Researcher: The flagellar protein FliT from a Rhodocyclaceae bacterium has a single tryptophan, on a helix just past a short loop, and our site surrounds it. The binder is an antibody Fv.

The target sequence is: MNTLDDFEAMRGLSAGMLASARANDWERLTRLEHELANRRDALAAGPDHLAGLSRDECHRVGTIIREMQAHDHAIRQIVEPYLDSVRALLSRRARKRDLSRSYGAFAQSL

The starting design is: VH: EVQLVQSGAEVKKPGESLKISCKGSGYPFEEFFIGWVRQMPGKGLEWMGMIYPGDSEARYSPSFQGQVTISADKSITTAYLQWSSLKASDTAMYYCARVLGLDSEDGHMPWGQGTLVTVSS VL: DIVMTQTPLSSPVTLGQPASISCRSSQSLYLPAFGNLLSWLQQRPGQPPRLLIYKASNRASGVPDRFSGSGAGTDFTLKISRVEAEDVGVYYCMQSGGRPMTFGGGTKVEIK

The predicted pose of the binder on its target:
């Protein structure tokens, strides 16, 4: 599998992640993120991935990286306020000294 | 201009198969979910499911799971709704719509013009 | 599934008078990052639905300011301040706060 194909696959996963976040599909977002991480790790463990690319192919890789960074920024804008609100909710419950109850659906990843 | 254009009206008999289409234009089709909505005669709207055309992964509302197939061909910017064996109760108007994103700032939700499917013996 | 209950079923209105439509959800539609994920759709006779209001109170592009949405959590209202002949049709609330998306049963607005 050549390096450009790897970057194109990662770009597709990144675009799918953004669409999932926008569609309130957190299961799909998480699954695609795991697949993206696996591909990124496999690419990082291999030989020099930019060696042997043409000038046009290197330019395409740069474009893909910028697109993925833009996707990541947009995903963060969607996700971060949710995480901040969960943190605030947990802090309020601790302060109210309700030691026994009851973190609802918001406390899933902590 | 964003447009969703659906295939024409269909008259079918019970037990026949059918595939209707929704062609998108004016936006990066493969990057947005497309949903399908049923409206039975004189009834309200029912969300059937949606698809991400980028990888063709479909999601179904529970009452439609196993009853229809949602698919897409991103190379021709088209989504599909299909039945393997139509029933008279499938008689309805069917709409496609681009799913409104949670982060939408302009409130733009394009709808197709609808495809009337009539199933009668 | 989140159940959406609309009232009234039918709202006959004199031209130029206000109309008010209620929508109640079986659970909160509030998400911290996005507010209340309730939309209002209009379906004129013989036409596909169109979006009027999103996130409970934001008018979609091109929607006249006689349409307004309000409410939070589980209770929402669409108001038409002065009903015009072109406002005849069926109005639906739609939630995107939970999966799957679901619609209210619809409210028919008609001129009496």
């Amino acid at each position: 599998m050549n390096t450009l194909d790897d970057f194109e696959a990662m770009r597709g996963l990144s675009a799918g992640m953004l669409a999932s976040a926008r569609a309130n599909d957190w299961e799909r977002l998480t699954r695609l993120e795991h697949e993206l991480a696996n591909r990124r790790d496999a690419l990082a463990a291999g030989p020099d991935h930019l060696a042997g690319l043409s000038r046009d192919e290197c330019h395409r890789v740069g474009t893909i990286i910028r697109e993925m960074q833009a996707h990541d920024h947009a995903i963060r804008q969607i996700v971060e306020p949710y995480l901040d609100s969960v943190r605030a909710l947990l802090s309020r419950r601790a302060r109210k000294r309700d030691l026994s109850r009851s973190y609802g659906a918001f406390a899933q990843s902590l | 201009e964003v447009q969703l254009v659906q295939s024409g009206a269909e008259v079918k008999k019970p037990g026949e198969s059918l595939k209707i289409s929704c062609k998108g234009s004016g936006y990066p089709f493969e990057e947005f979910f497309i949903g399908w909505v049923r409206q039975m005669p004189g009834k309200g709207l029912e969300w059937m499911g949606m698809i991400y055309p980028g990888d063709s992964e479909a999601r179904y509302s529970p009452s439609f799971q196993g009853q229809v197939t949602i698919s897409a061909d991103k190379s021709i910017t088209t989504a599909y709704l299909q039945w393997s064996s139509l029933k008279a109760s499938d008689t309805a108007m069917y709409y496609c719509a681009r799913v409104l994103g949670l982060d939408s700032e302009d409130g733009h939700m394009p709808w197709g013009q609808g495809t009337l499917v009539t199933v009668s013996s | 599934d989140i159940v959406m209950t609309q009232t009234p079923l039918s709202s006959p209105v004199t031209l130029g008078q206000p109309a008010s439509i209620s929508c109640r959800s079986s659970q909160s539609l509030y998400l911290p990052a996005f507010g209340n994920l309730l939309s209002w759709l209009q379906q004129r006779p013989g036409q596909p639905p169109r979006l009027l209001i999103y996130k409970a109170s934001n008018r979609a592009s091109g929607v006249p300011d006689r349409f307004s949405g309000s409410g939070a959590g589980t209770d929402f209202t669409l108001k038409i301040s002065r009903v015009e002949a072109e406002d005849v049709g069926v109005y639906y609330c739609m939630q995107s706060g939970g999966r799957p998306m679901t619609f209210g049963g619809g409210t028919k607005v008609e001129i009496k």

Modeller: Every structure and outcome here comes from prediction, with nothing measured. Numbering runs sequentially along each chain, without an antibody scheme. Binder residues are marked VH or VL, and unmarked residues belong to the target.

Researcher: What does VH p.Leu102Ile, in CDR-H3, do?

Modeller: It ranks better and becomes the running best. The starting design has no reliable placement on the target, whereas VH Ile102 rests against Arg22 and their backbones share a hydrogen bond. Moving the side chain's branch nearer the backbone may help the loop fit.

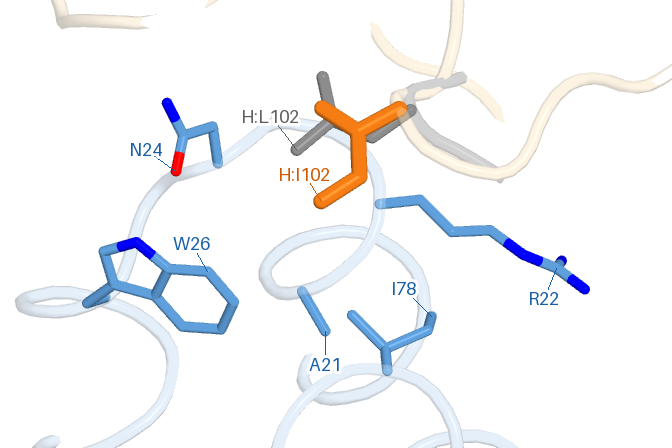
VH p.Leu102Ile beside Arg22, Asn24 and Ile78, with the old side chain gray, the new one orange and target residues blue. Each close-up shows one of several predicted models, with close polar atoms joined by dashes; the text follows the consensus of the predictions, so the two can differ.

Researcher: And VH p.Glu31Asp, in CDR-H1?

Modeller: That candidate ranks about the same, so the edit is dropped. The glutamate only grazes Ala19, while the shorter aspartate forms a salt bridge with Arg11. A new charge pair does not guarantee a gain.

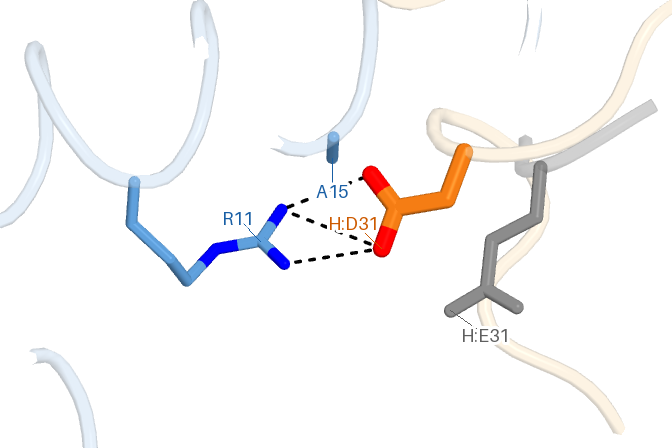
VH p.Glu31Asp with target Arg11 and Ala15.

Researcher: How does VL p.Met101Trp, in CDR-L3, fare?

Modeller: It ranks better and is kept. The methionine has no consistent contact, but the tryptophan lies against Ala23 and hydrogen-bonds to Asn24. VL Arg99 also gains a hydrogen bond to the Ala23 backbone. A broad ring with a polar NH plausibly suits this junction of helix and loop.

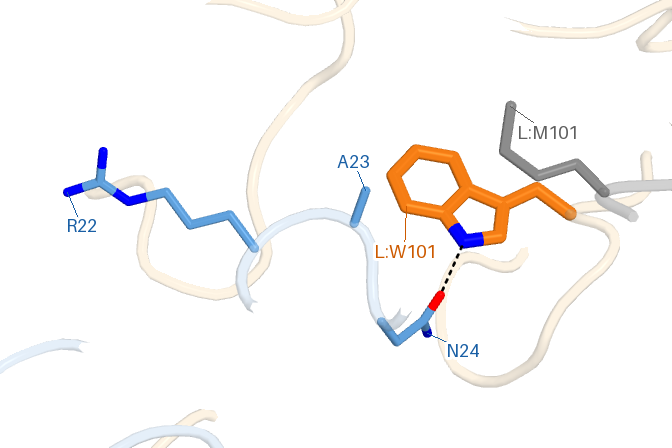
VL p.Met101Trp near target Arg22, Ala23 and Asn24.

Researcher: What about VL p.Gly97Tyr, in the same loop?

Modeller: The ranking is essentially unchanged, and the glycine stays. A glancing contact with Asn24 becomes a hydrogen bond, but through the binder's backbone, so the added ring seems to contribute little.

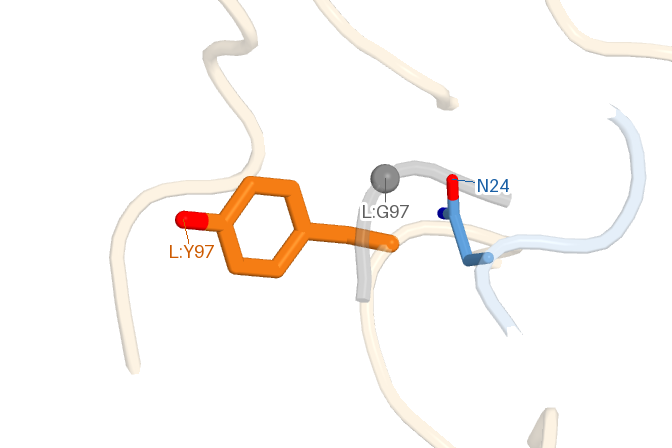
VL p.Gly97Tyr next to target Asn24.

Researcher: Suppose VH p.Asp55Lys in CDR-H2 comes with VL p.Phe34Asn in CDR-L1?

Modeller: The pair ranks far worse, with no dependable pose. In the running best, VH Asp55 forms a salt bridge with Arg28, and VL Phe34 lies against Gln77 and Ile78. Lysine could repel the arginine, and asparagine offers less nonpolar surface, but the effects cannot be separated.

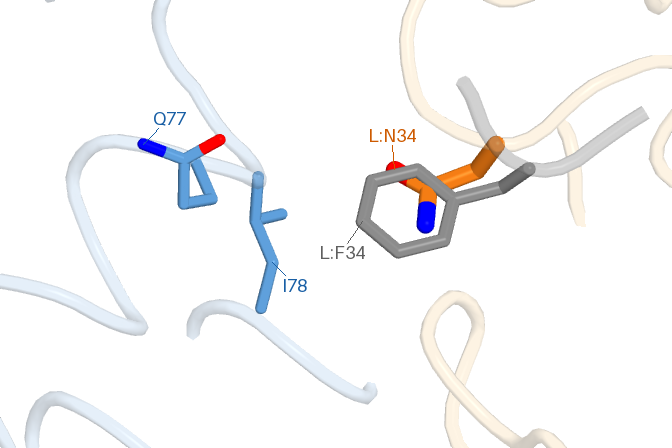
VL p.Phe34Asn with target Gln77 and Ile78.

Researcher: And VL p.Ser96Gly with VL p.Arg99Tyr, both in CDR-L3?

Modeller: This ranks worse, so neither is kept. VL Gly96 retains the serine's backbone hydrogen bond to Asn24. VL Tyr99, however, loses the arginine's hydrogen bond to the Ala23 backbone and its packing against Asn24 and Asp25. VH Tyr52 also loses its bond to the Gly16 backbone. Removing the arginine is the likelier cause, though it is not tested alone.

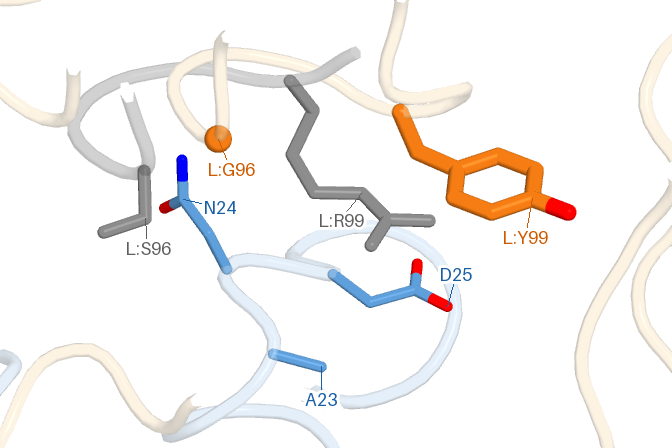
VL p.Arg99Tyr and VL p.Ser96Gly near target Ala23, Asn24 and Asp25.

Researcher: What comes of adding a hydroxyl in CDR-H1, with VH p.Phe33Tyr?

Modeller: The candidate ranks worse and is set aside. The ring keeps Ala19 and Ala23, leaves Arg28, and picks up Ser20 and Asp25, hydrogen-bonding to the latter. Among other shifts, VH Asp55 gains a salt bridge with Arg31, while VH Glu57 loses one with Arg28 and VL Arg99 loses its bond to Ala23. These mixed changes do not clearly explain the drop.

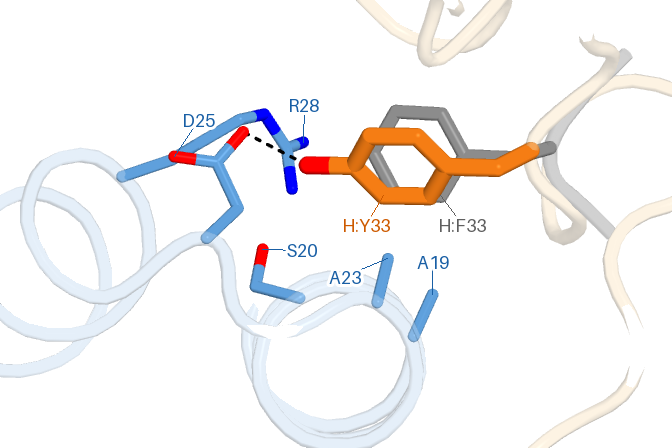
VH p.Phe33Tyr among target Ala19, Ser20, Ala23, Asp25 and Arg28.

Researcher: Back in CDR-H3, how does VH p.Ile102Phe compare?

Modeller: It ranks far worse. VH Ile102 nestles against Arg22, Asn24 and Ile78 while holding its backbone bond to Arg22. With phenylalanine the antibody has no convincing placement, perhaps because the ring is too bulky for that space.

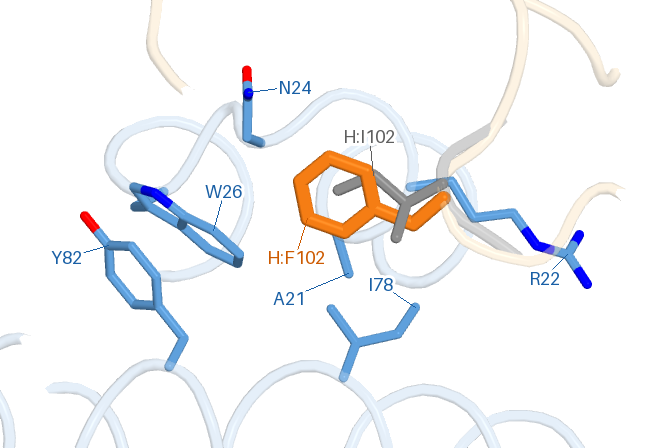
VH p.Ile102Phe with target Arg22, Asn24, Trp26 and Ile78.

Researcher: And VH p.Tyr52Asp, in CDR-H2?

Modeller: That also ranks far worse, and the pose becomes uncertain. The tyrosine covers Gly16, Ala19 and Arg28 and hydrogen-bonds to the Gly16 backbone. Aspartate presumably cannot span this helix face, even though its charge complements Arg28.

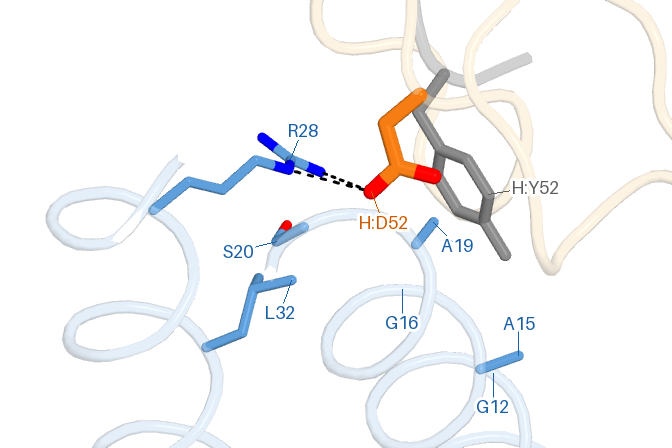
VH p.Tyr52Asp facing target Gly16, Ala19, Ser20 and Arg28.

Researcher: What happens with VH p.Asp55Leu in CDR-H2 plus VH p.Asp103Asn in CDR-H3?

Modeller: Together they rank far worse, leaving no trustworthy pose. VH Asp55 pairs with Arg28, while VH Asp103 forms a salt bridge with Arg22 and packs against it and Ile78. Both edits remove a negative charge facing an arginine, a likely cost, though either could dominate.

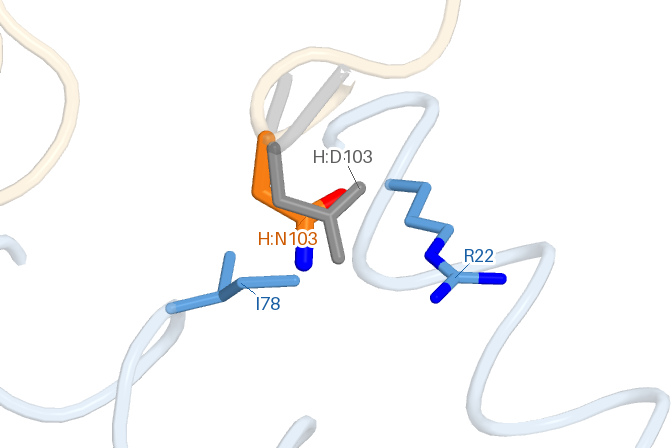
VH p.Asp103Asn, overlaid on the earlier design's pose, with target Arg22 and Ile78.

Researcher: Where does VL p.Leu31Phe, in CDR-L1, land?

Modeller: It ranks better and joins VH Ile102 and VL Trp101 in the running best. Leucine packs only against Tyr82, whereas phenylalanine also reaches Ile78 and that lone tryptophan, Trp26. The larger, flat side chain appears to cover this hydrophobic patch more fully.

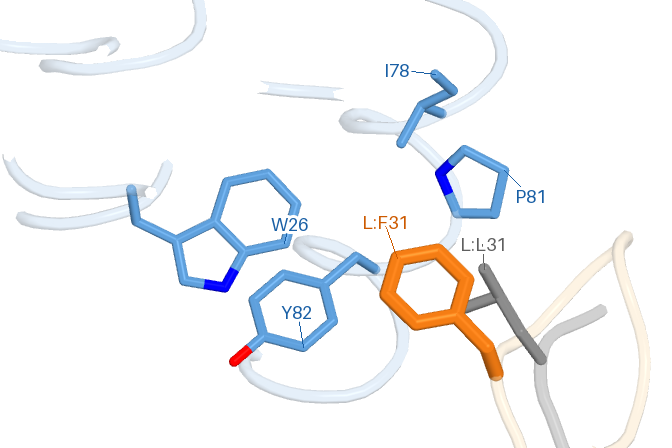
VL p.Leu31Phe with target Trp26, Ile78, Pro81 and Tyr82.

Researcher: How about VH p.Leu100Tyr and VH p.Asp103Trp, both in CDR-H3?

Modeller: This candidate ranks far worse and cannot be placed with confidence. VH Leu100 only brushes Arg22, but VH Asp103 supplies the salt bridge to it. Lost charge, crowding by the rings, or both could be responsible.

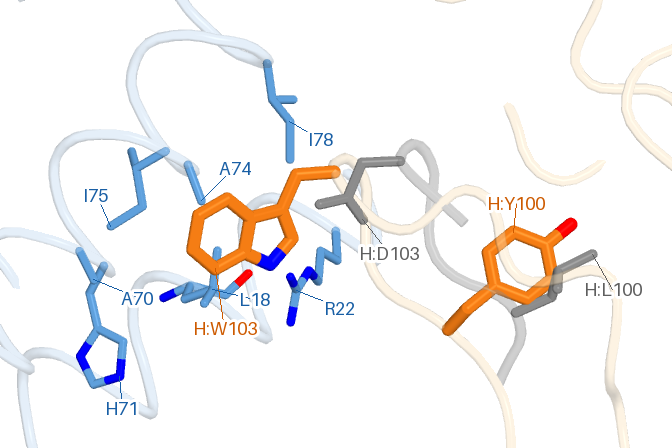
VH p.Asp103Trp and VH p.Leu100Tyr, overlaid on the earlier design's pose, near target Leu18, Arg22, His71 and Ile78.

Researcher: And VL p.Ser96Tyr, in CDR-L3?

Modeller: It ranks far worse. The serine's backbone hydrogen bond to Asn24 gives way to a faint contact, and new packing of VH Glu31 against Ala15 does not compensate. Since glycine here preserves the bond, the tyrosine's bulk probably disturbs the loop.

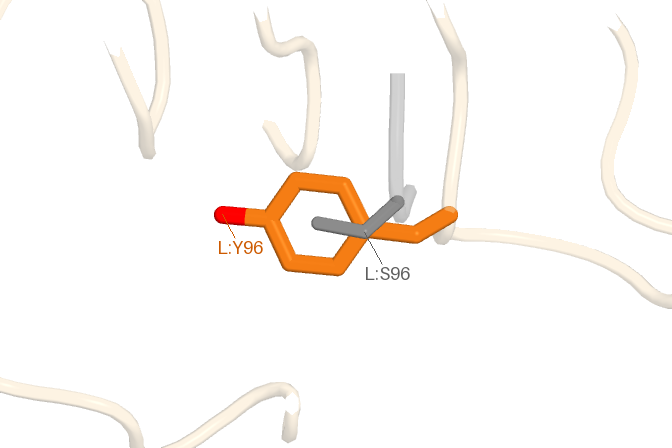
VL p.Ser96Tyr, with no target residue near enough to draw.

Researcher: What if VH p.Glu31Asp returns alongside VH p.Asp103Tyr?

Modeller: The combination ranks far worse, without a reliable pose. VH Glu31 merely skims Arg11 and Ala19, and its edit alone makes little difference in an earlier design. That points to replacing VH Asp103, the charge partner of Arg22, as the probable cause.

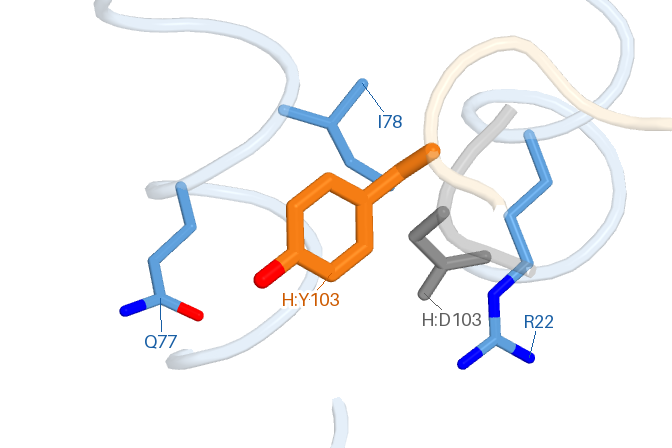
VH p.Asp103Tyr with target Arg22, Gln77 and Ile78.

Researcher: What does VH p.Ile102Val do in CDR-H3?

Modeller: It ranks far worse, despite removing just one carbon. Valine keeps the backbone bond to Arg22 and the packing against Arg22 and Ile78, but loses Asn24. VL Phe31 also comes away from Trp26 and Ile78, and VL Phe34 from Gln77. Isoleucine's exact shape may help seat the light chain too.

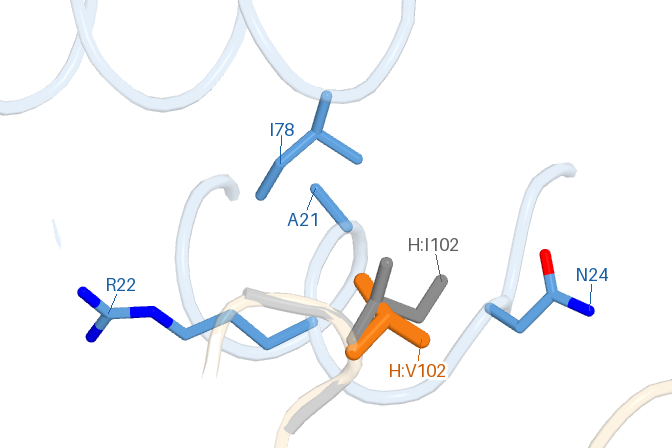
VH p.Ile102Val beside target Ala21, Arg22, Asn24 and Ile78.

Researcher: And VH p.Gly54Tyr in CDR-H2 with VH p.Met109Glu in CDR-H3?

Modeller: The pair ranks better, and both are kept. Where glycine has no lasting contact, VH Tyr54 lies over Gly12, Leu13 and Gly16, whose glycines probably leave room for a ring. Neither residue at VH position 109 makes steady contact. VH Glu30 gains a salt bridge with Arg11, and VH Glu31 packs against Ala15 and Leu18, while VH Phe33 loses Ala19 and Arg28 and VH Tyr52 loses its bond to Gly16. The tyrosine is the more visible change, but neither edit is isolated.

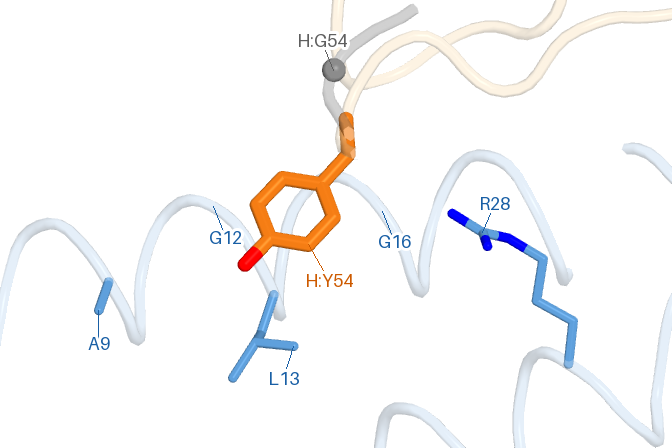
VH p.Gly54Tyr over target Gly12, Leu13 and Gly16.

Researcher: Which design is best overall?

Modeller: That last candidate, carrying VH p.Gly54Tyr, VH p.Leu102Ile, VH p.Met109Glu, VL p.Leu31Phe and VL p.Met101Trp. It ranks far better than the start, and its interface is confidently predicted.

Its sequence is: VH: EVQLVQSGAEVKKPGESLKISCKGSGYPFEEFFIGWVRQMPGKGLEWMGMIYPYDSEARYSPSFQGQVTISADKSITTAYLQWSSLKASDTAMYYCARVLGIDSEDGHEPWGQGTLVTVSS VL: DIVMTQTPLSSPVTLGQPASISCRSSQSLYFPAFGNLLSWLQQRPGQPPRLLIYKASNRASGVPDRFSGSGAGTDFTLKISRVEAEDVGVYYCMQSGGRPWTFGGGTKVEIK

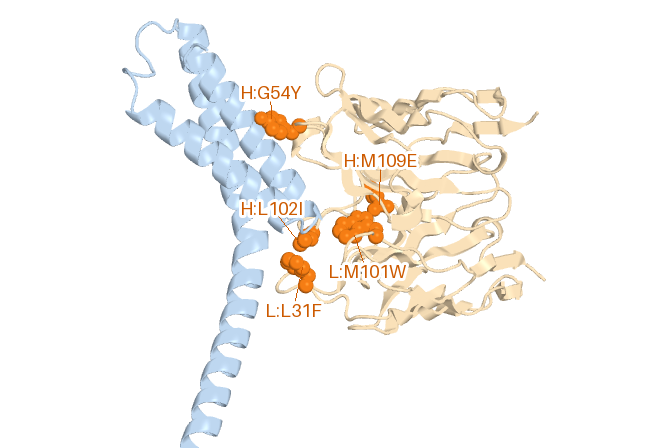
The whole final complex, with the target pale blue, the binder pale orange and side chains that differ from the start as orange spheres.

Researcher: So what does this target want from a binder?

Modeller: Around Arg22 and Ile78, the predictions favor isoleucine at VH position 102 over leucine, valine or phenylalanine. They also favor aromatic rings on nonpolar surfaces: VL Phe31 on Trp26, Ile78 and Tyr82, VL Trp101 on Ala23, and VH Tyr52 along the helix bearing Ala19.

With less certainty, because the evidence comes from paired edits, they favor VH Tyr54 over the glycines, VL Phe34 on Gln77 and Ile78, and complementary charges. That means acidic VH Asp103 and VH Asp55 facing Arg22 and Arg28, and basic VL Arg99 at the Asn24 and Asp25 loop.

For stronger predicted binding, avoid removing those charges, trading VH Tyr52 for a short acid, adding a hydroxyl to VH Phe33, or putting a bulky ring in place of VL Ser96 or VH Ile102.